# Reading a nanobody's interface with a fungal thioredoxin

The target, thioredoxin from Dothideomycetes: MSEPSIPTLSSKAAYLKAVMYSGVTVLEGTATWCAQCKAIAPEVQKMVSEYPDVHFYTYDVDETPDIAQELGVSAMPTFSVFKDGDIQEGVTGAKVKELRKAIEANL

The starting nanobody: EVQLVESGGGLVQPGRSLTLSCAASGSTFGNYIDGWYRQAPGKQRELVAAITSGTTEEADSVKGRFTISRDNAKNSIYLQMNSLRPEDTALYYCARQYPRLSGLTYWGQGTQVTVSS

Structure prediction before any mutation:
């Protein structure tokens, strides 16, 4: 069974469009060299299924450094949780429990 | 601290235009996103336009009728609203958000736009 893929944001315009959703949006800053990003990926994929009304996106900090700079990303992975286009909370590191808590606080 | 004050709202006929202004005051540090939100009675507040360094986006619901702009020298944010429709009737807020971890958002008090015959 294939699982839904998480879309990658490739521009700041795509990022702004993604966060204009009225519900919860989760942006994950990643990098190809980030071991912790790879380690947490299965748990993030489970969250996509667990929260069908939450929109998940990734962006590569090396390919889109302008998104990373805007969001203040200094370590990977970093998750940015938006509600209705408004930044609510960030989670730095592969902290599954904290990410779930941040998502659920904004449902 | 940042304070935001909106102006330019009013009662207009369908098909007309309005320009909303948002004067920001106080210290500005780091990167921020400015946006215009609106809230009609009984509805959730929605983001209709956003601007950051080098890019803008407007919501599909305002389909090229609204344009956000910013004058950094005047620390002011604008929303040009063309071809206004009755469904655009709402209280319009500007907001400035600093999307760092545990981000901070400042909100204006809002300006009313009413589109009616």
């Amino acid at each position: 069974m294939s699982e839904p893929s998480i879309p990658t944001l490739s521009s700041k315009a795509a990022y702004l469009k993604a966060v204009m959703y009225s519900g919860v949006t989760v942006l994950e800053g990643t990098a190809t060299w980030c071991a912790q990003c790879k380690a947490i990926a299965p748990e993030v994929q489970k969250m996509v299924s667990e929260y069908p009304d939450v929109h998940f996106y990734t962006y590569d900090v090396d390919e889109t450094p302008d998104i990373a700079q805007e969001l203040g990303v200094s370590a990977m992975p970093t998750f940015s949780v938006f509600k209705d286009g408004d930044i609510q909370e960030g989670v730095t590191g592969a902290k599954v429990k904290e990410l779930r808590k941040a998502i659920e606080a904004n449902l | 601290e940042v304070q935001l004050v909106e102006s330019g709202g009013g009662l207009v006929q369908p098909g007309r235009s309005l320009t909303l202004s948002c004067a920001a005051s106080g210290s500005t540090f780091g990167n921020y996103i400015d946006g215009w939100y609106r809230q009609a009675p009984g509805k959730q507040r929605e983001l209709v336009a956003a601007i950051t360094s080098g890019t803008t986006e407007e919501a599909d619901s305002v389909k090229g009728r609204f344009t956000i702009s910013r004058d950094n020298a005047k620390n002011s944010i604008y929303l040009q609203m063309n071809s206004l429709r009755p469904e655009d009737t709402a209280l319009y807020y500007c907001a400035r958000q600093y999307p760092r971890l545990s981000g901070l958002t400042y909100w204006g008090q809002g300006t009313q736009v009413t589109v009616s015959s």

The site joins two helical stretches of the target, Lys12 to Met20 and Gln69 to Leu71, with a strand-and-loop segment from Phe82 to Gln88. The nanobody's CDR2 lies along the first helix, CDR1 meets the second, and CDR3 reaches from target Leu71 to Ile87. Binder framework residues Tyr37 and Leu47 sit by the target loop around Gly85. Numbering is sequential along each chain and follows no antibody scheme.

Every structure and binding outcome described here is computed rather than measured. Each mutant is made from, and compared with, the incumbent, meaning the best design so far. Its mutations carry forward only if it replaces that design.

## 1. What do p.Thr56Ile and p.Pro99Met do?

The mutant scores far below the starting design and cannot be placed reliably on the target. Binder Thr56 only grazes target Leu16, while Pro99 in CDR3 rests against target Leu71 and Ile87. A flexible methionine may fit there less well than proline's compact ring, though neither mutation is tested alone.

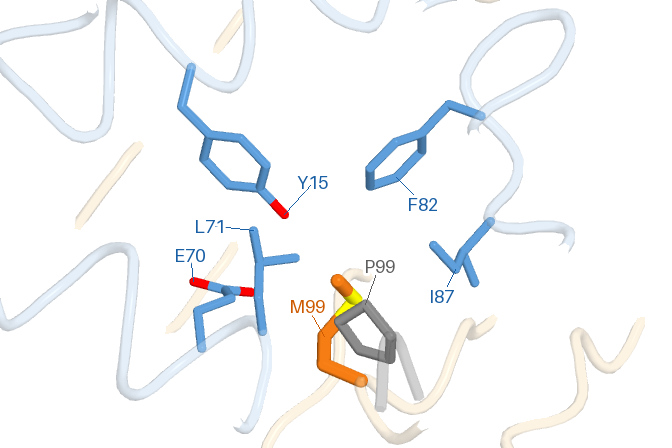
Binder p.Pro99Met is overlaid on the earlier pose, with the old side chain gray, the new one orange, and target residues including Leu71 and Ile87 blue. Throughout, dashed lines are the polar contacts of just the one model drawn; some don't hold up in repeat predictions, and the text doesn't count them.

## 2. How does p.Thr55Trp fare with p.Gln97Lys?

It underperforms badly in silico, with no dependable pose. Binder Thr55 lies against target Lys12 and Leu16, and binder Gln97 hydrogen-bonds to the backbone of target Gly85 and Ile87. Tryptophan may crowd the helix, and lysine may bring an unpaired charge beside a hydrophobic surface.

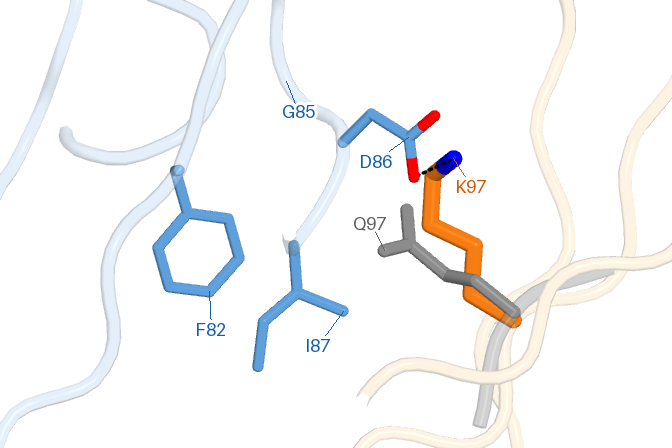
Binder p.Gln97Lys appears beside target Phe82, Gly85, Asp86 and Ile87.

## 3. What about two aromatics, p.Glu57Trp and p.Gln97Tyr?

Predicted binding is much weaker, and the arrangement of the complex is uncertain. Binder Glu57 lies along target Leu16 and Lys17, where an acid complements the lysine. Tryptophan removes that charge, while tyrosine may be too bulky for the place Gln97 occupies against target Ile87.

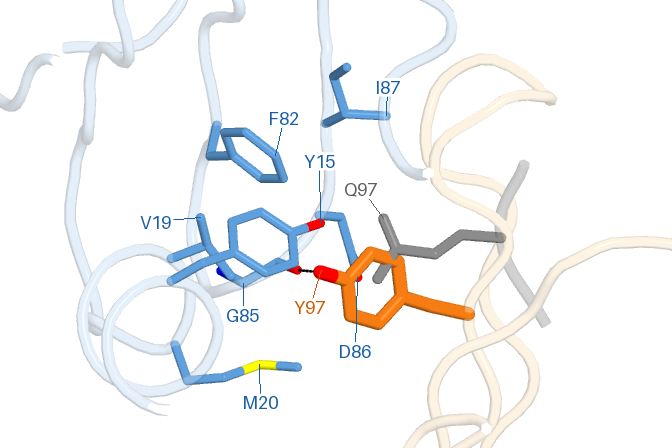
Binder p.Gln97Tyr is shown with target residues including Tyr15, Met20, Phe82 and Ile87.

## 4. What follows from p.Ile33Leu and p.Gly103Asp?

The pair is predicted to be severely damaging. Binder Ile33 touches target Glu70, and binder Gly103 just brushes target Ile87. No trustworthy pose shows the new contacts, but leucine's different branching, or a charged and less flexible residue in CDR3, could disturb the fit.

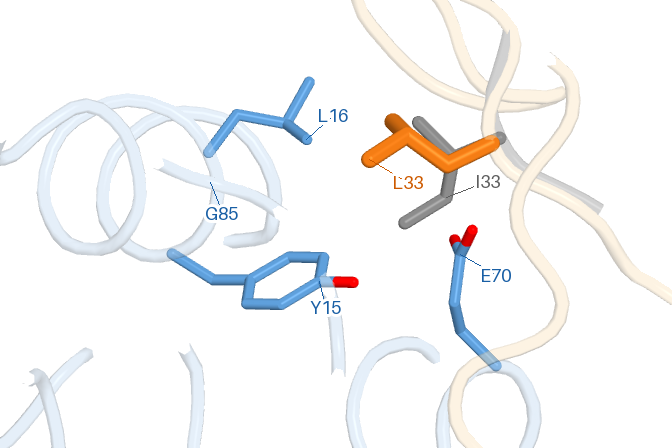
Binder p.Ile33Leu is overlaid on the earlier pose near target Tyr15, Leu16 and Glu70.

## 5. How do p.Ser53Gly and p.Ser102Lys compare with the incumbent?

This mutant outperforms it in silico and becomes the new incumbent. Binder Ser102 has no steady partner, whereas Lys102 reaches target Glu89, an oppositely charged neighbor. Gly53 gives up the hydrogen bond from Ser53's backbone to target Lys12.

Binder Asn31 also loses its bond to the backbone of target Gln69, and binder Ile33 its contact with target Glu70. Given these losses, contacts alone do not explain the gain. Glycine's backbone freedom or the added charge may contribute.

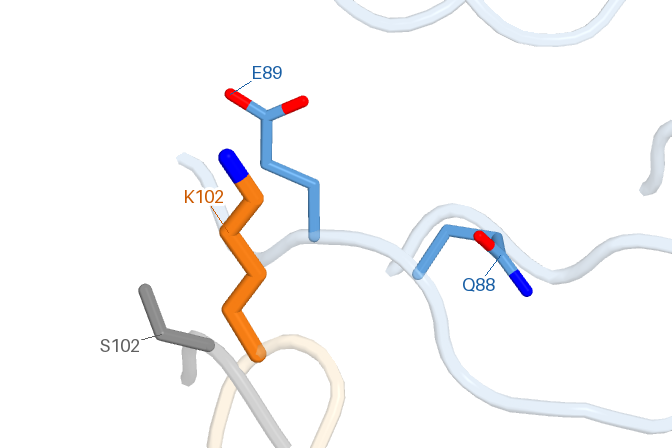
Binder p.Ser102Lys is drawn with target Gln88 and Glu89.

## 6. What happens with p.Asn31Arg and p.Thr105Ile?

The mutant scores far below the incumbent. Where Asn31 simply touches target Glu70, Arg31 forms a salt bridge with it, but also approaches the positive target Lys12. Binder Ile105 still touches target Asp86 but cannot make threonine's hydrogen bond to it.

Elsewhere, binder Tyr37 trades a bond to target Asp84 for one to Asp86, and binder Pro99 leaves target Leu71. Repulsion and the missing hydroxyl may outweigh the new salt bridge.

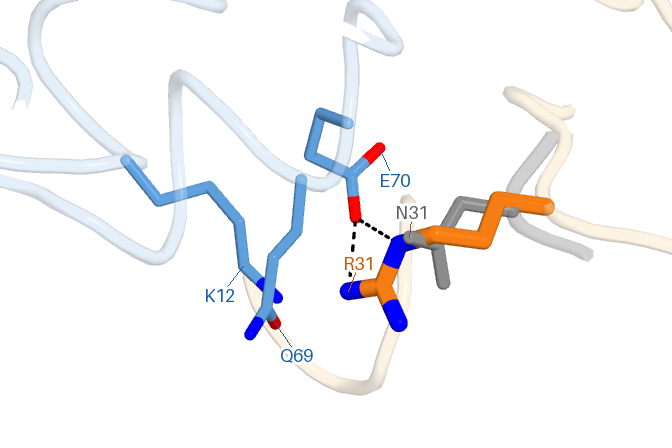
Binder p.Asn31Arg appears with target Lys12, Gln69 and Glu70.

## 7. What is the effect of p.Thr52Tyr with p.Pro99His?

Predicted binding is far weaker, and no convincing complex emerges. Binder Thr52 nestles among target Lys12, Leu16 and Glu70, hydrogen-bonding to the last, so tyrosine probably lacks room. Histidine at 99 also puts a polar ring where proline meets the hydrophobic target Leu71.

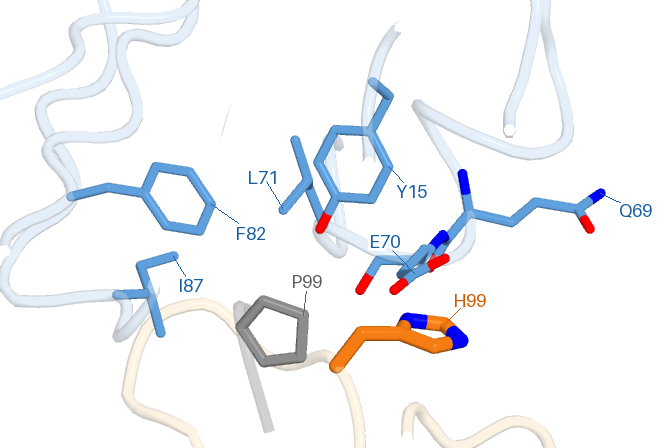
Binder p.Pro99His is shown near target Tyr15, Glu70, Leu71 and Ile87.

## 8. Where do p.Thr56Met and p.Gln97Tyr rank?

They score far below the incumbent, leaving the binding mode unresolved. Binder Thr56 is peripheral, skimming target Leu16, whereas binder Gln97 lies against target Asp86 and Ile87 and bonds to the nearby backbone. Tyr97 has now fared poorly with two different partners, which suggests its ring does not fit.

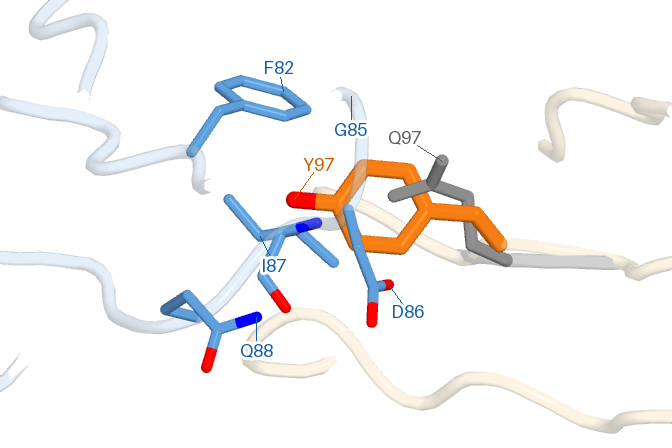
Binder p.Gln97Tyr is overlaid on the earlier pose beside target Phe82 and Gly85 through Gln88.

## 9. What about two acids, p.Gln97Asp and p.Thr105Asp?

Together they are predicted to be highly damaging, and the nanobody finds no reliable position. Binder Gln97 and Thr105 both touch target Asp86, with Thr105 hydrogen-bonding to it. Two new carboxylates would plausibly repel that acid and each other.

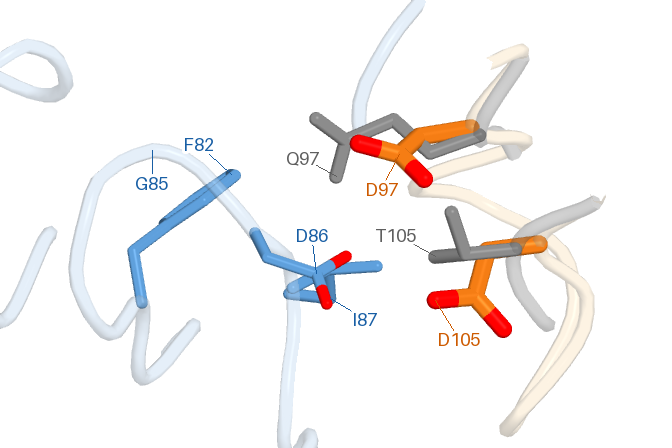
Binder p.Gln97Asp and p.Thr105Asp are overlaid on the earlier pose near target Gly85, Asp86 and Ile87.

## 10. What comes of p.Thr52Ser and p.Arg100Gln?

Predicted binding is stronger, and this mutant takes over as incumbent. Binder Ser52 keeps threonine's hydrogen bond to target Glu70 and contact with Leu16, and adds a bond to target Lys12. Binder Arg100 rests on target Gly72, whereas Gln100 only skims Glu70 through Gly72.

Binder Ile33 gains contact with target Leu16 and Glu70, and binder Glu57 with target Ala13, although binder Tyr37 loses its bond to target Asp84. Removing a methyl group may let CDR2 settle against the helix, but the credit cannot be divided between the mutations.

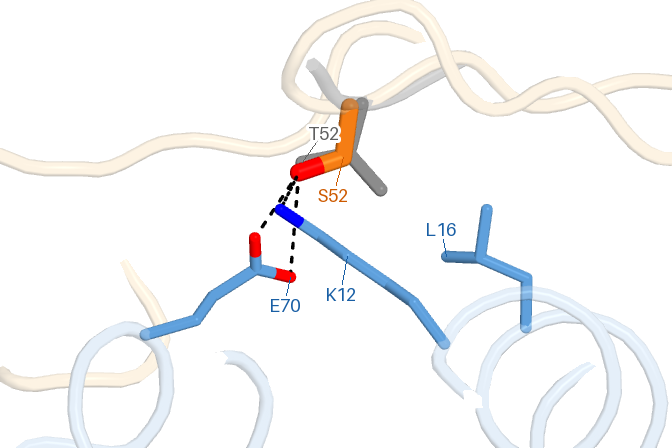
Binder p.Thr52Ser is drawn among target Lys12, Leu16 and Glu70.

## 11. How does p.Glu57Lys fare with p.Glu58Tyr?

It underperforms heavily in silico and has no credible pose. In the incumbent, binder Glu57 spans target Ala13, Leu16, Lys17 and Met20 and forms a salt bridge with Lys17. Binder Glu58 bonds to the same lysine through its backbone. Reversing the charge at 57 probably turns attraction into repulsion.

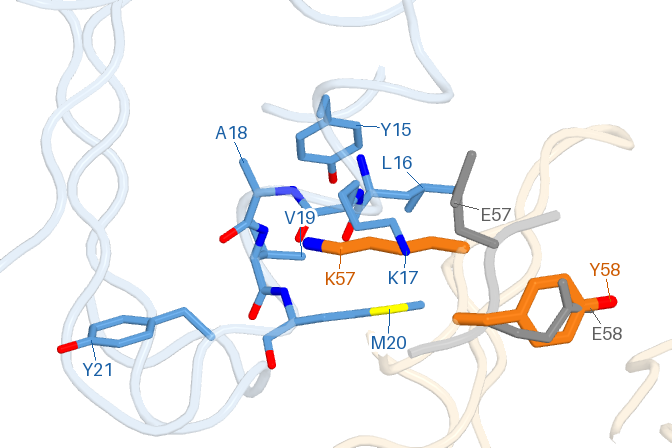
Binder p.Glu57Lys and p.Glu58Tyr are overlaid on the earlier pose along target Tyr15 through Tyr21.

## 12. What do p.Lys102Ala and p.Thr105Met change?

Predicted binding becomes much weaker. Binder Lys102 by now only brushes target Gln88, so alanine loses little contact. Met105 stays against target Asp86 without threonine's hydrogen bond, and binder Tyr37 shifts its bond from the backbone of target Gly85 to Asp86. The resemblance to the Ile105 mutant points to the lost hydroxyl as a likely cause.

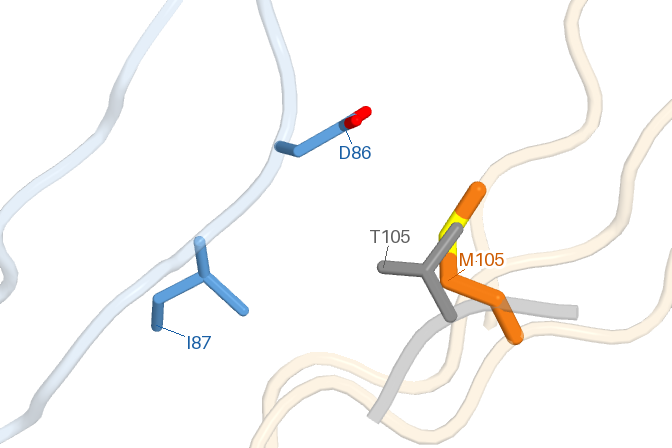
Binder p.Thr105Met appears beside target Asp86 and Ile87.

## 13. Where does p.Ser52Arg with p.Pro99Tyr land?

It scores far below the incumbent, with a pose too uncertain to interpret. Arginine replaces a small hydrogen-bonding residue between target Lys12 and Glu70, and tyrosine replaces the proline against target Leu71 and Ile87. Either could overfill its space, and arginine may also repel the lysine.

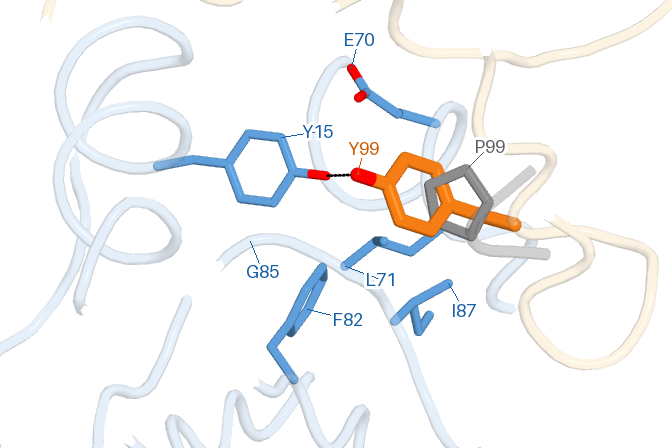
Binder p.Pro99Tyr is shown with target Tyr15, Leu71, Phe82 and Ile87.

## 14. What about two amides, p.Ser52Asn and p.Gly53Gln?

These CDR2 mutations are predicted to be very damaging, and no settled complex results. Asparagine can hydrogen-bond, but may not reproduce serine's geometry with target Lys12 and Glu70. Binder Gly53 hardly meets that lysine, so glutamine might interfere through added bulk or a stiffer backbone.

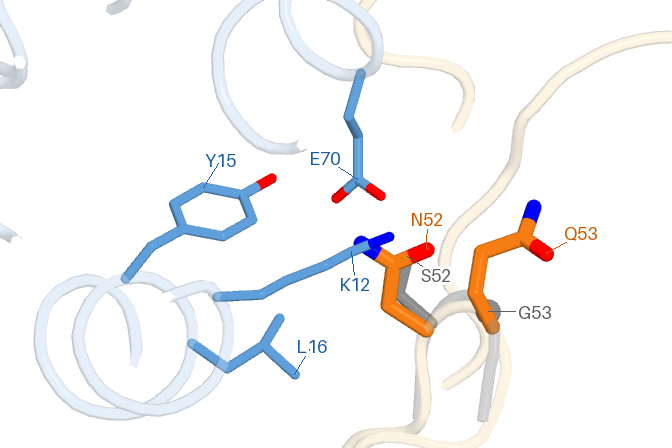
Binder p.Ser52Asn and p.Gly53Gln are overlaid on the earlier pose near target Lys12, Leu16 and Glu70.

## 15. What is the effect of p.Glu58Gln and p.Gln100Asn?

The pair is predicted to be tolerated, scoring about level, so the incumbent stays. Binder residue 58 keeps its bond to target Lys17, as expected for a contact made by the backbone. Asn100, like Gln100, only skims target Glu70, Leu71 and Gly72.

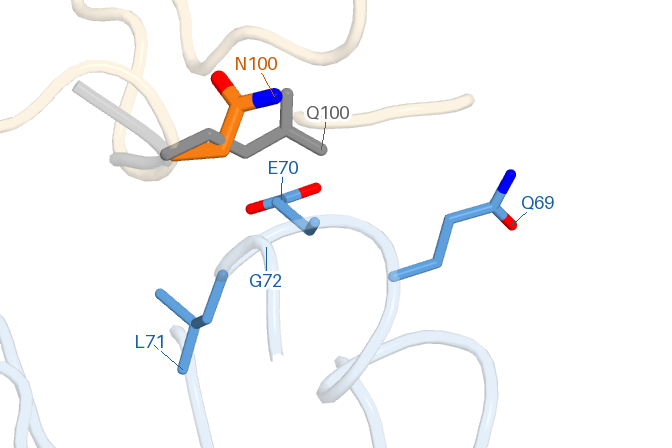
Binder p.Gln100Asn is drawn with target Gln69 through Gly72.

## 16. How does p.Ser52Asn fare with p.Gln97Met?

The mutant falls far below the incumbent in silico and cannot be positioned with confidence. Asn52 again replaces the serine that links target Lys12 and Glu70, making it a recurring suspect. Methionine also lacks the amide with which Gln97 bonds to the target backbone, so the cause is not isolated.

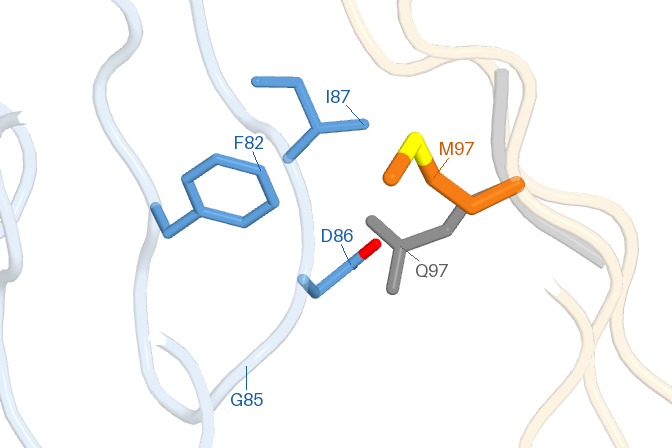
Binder p.Gln97Met is overlaid on the earlier pose beside target Phe82, Gly85, Asp86 and Ile87.

## 17. What happens with p.Gln97Leu and p.Leu104Ile?

Predicted binding is about unchanged, and the incumbent remains. Leu97 loses glutamine's bonds to the backbone of target Gly85 and Ile87 but lies against target Asp86 and Ile87. Binder residue 104 still just grazes target Ile87, while binder Ile33 gains contact with target Tyr15. The hydrogen bonds at 97 therefore seem replaceable, perhaps by well-fitted hydrophobic contact.

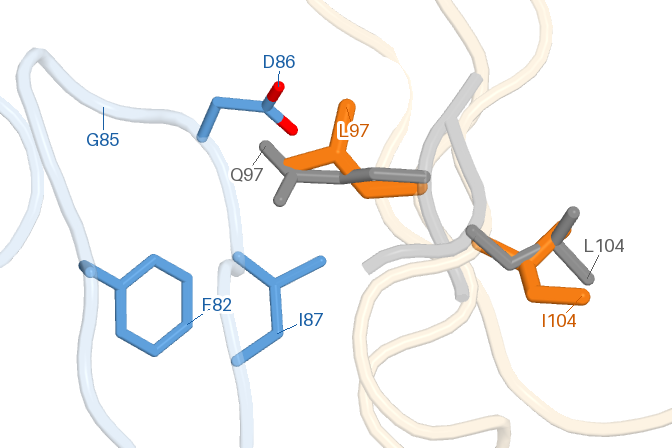
Binder p.Gln97Leu and p.Leu104Ile appear with target Phe82, Gly85, Asp86 and Ile87.

## 18. What about two histidines, p.Ser52His and p.Gln100His?

They underperform by a wide margin in silico, yielding no reliable complex. Binder Gln100 has only glancing contact around target Leu71, whereas binder Ser52 sits close among target Lys12, Leu16 and Glu70. Crowding at 52 is the likelier explanation, consistent with tyrosine, arginine and asparagine there.

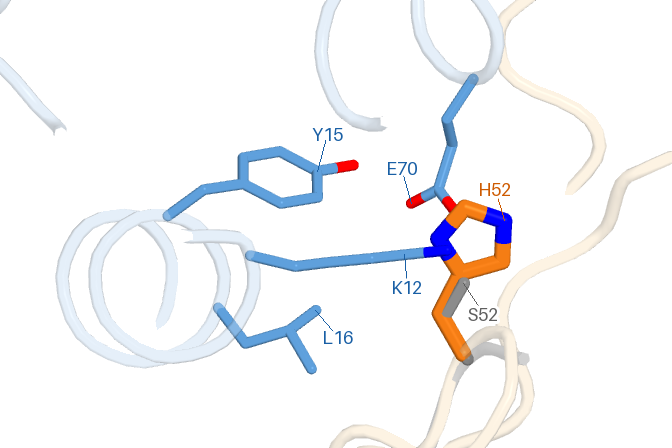
Binder p.Ser52His is overlaid on the earlier pose among target Lys12, Tyr15, Leu16 and Glu70.

## 19. What follows from p.Glu58Tyr and p.Lys102Gly?

The mutant scores about level with the incumbent and is not carried forward. Binder Tyr58 retains the backbone bond to target Lys17, and binder Gly102, like lysine, scarcely meets target Gln88. This tolerance suggests that p.Glu57Lys drives the loss in mutant 11, and p.Thr105Met the loss in mutant 12.

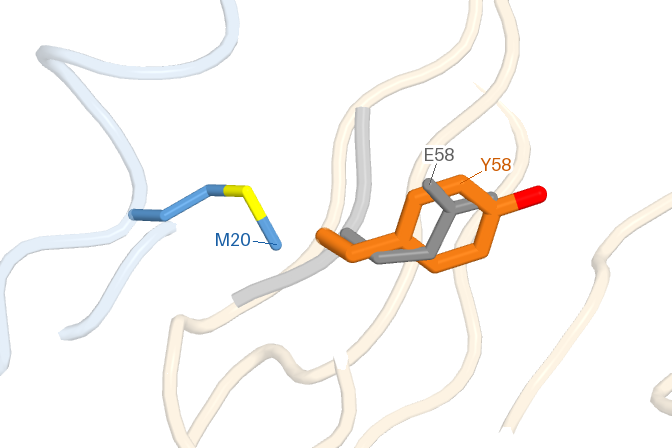
Binder p.Glu58Tyr is shown beside target Met20.

## Which design ranks highest?

Mutant 10 is the overall best and scores far above the start, with a confidently predicted interface. It carries p.Thr52Ser, p.Ser53Gly, p.Arg100Gln and p.Ser102Lys.

Its sequence: EVQLVESGGGLVQPGRSLTLSCAASGSTFGNYIDGWYRQAPGKQRELVAAISGGTTEEADSVKGRFTISRDNAKNSIYLQMNSLRPEDTALYYCARQYPQLKGLTYWGQGTQVTVSS

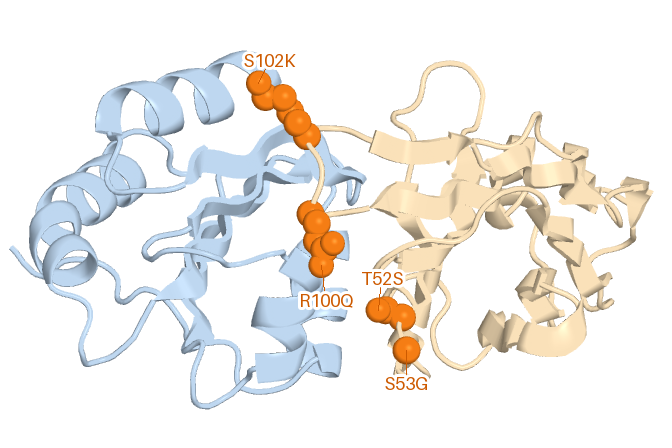
The whole final complex shows the target in pale blue and the binder in pale orange, with side chains that differ from the start as orange spheres.

## What does this target want from a binder?

Because every mutant pairs two mutations, preferences at single positions are inferences. Along the helices, the predictions favor a small hydroxyl residue at binder position 52, between target Lys12 and Glu70, with serine followed by Gly53 in the best design. They also favor binder Glu57, which covers target Leu16 and pairs with Lys17. Binder Ile33, Leu47 and Thr55 supply further contact around target Leu16 and Met20.

Toward the strand, they favor binder Thr105 for its hydrogen bond to target Asp86, and a compact Pro99 against target Leu71 and Ile87. Binder position 97 suits a medium-sized neutral residue, glutamine or leucine, while binder Tyr37 holds the backbone of target Gly85. Binder positions 58, 100, 102 and 104 appear more forgiving.

The predictions disfavor anything larger than threonine at 52, loss of the acid at 57, charged or aromatic residues at 97, bulkier residues at 99, and loss of the hydroxyl at 105.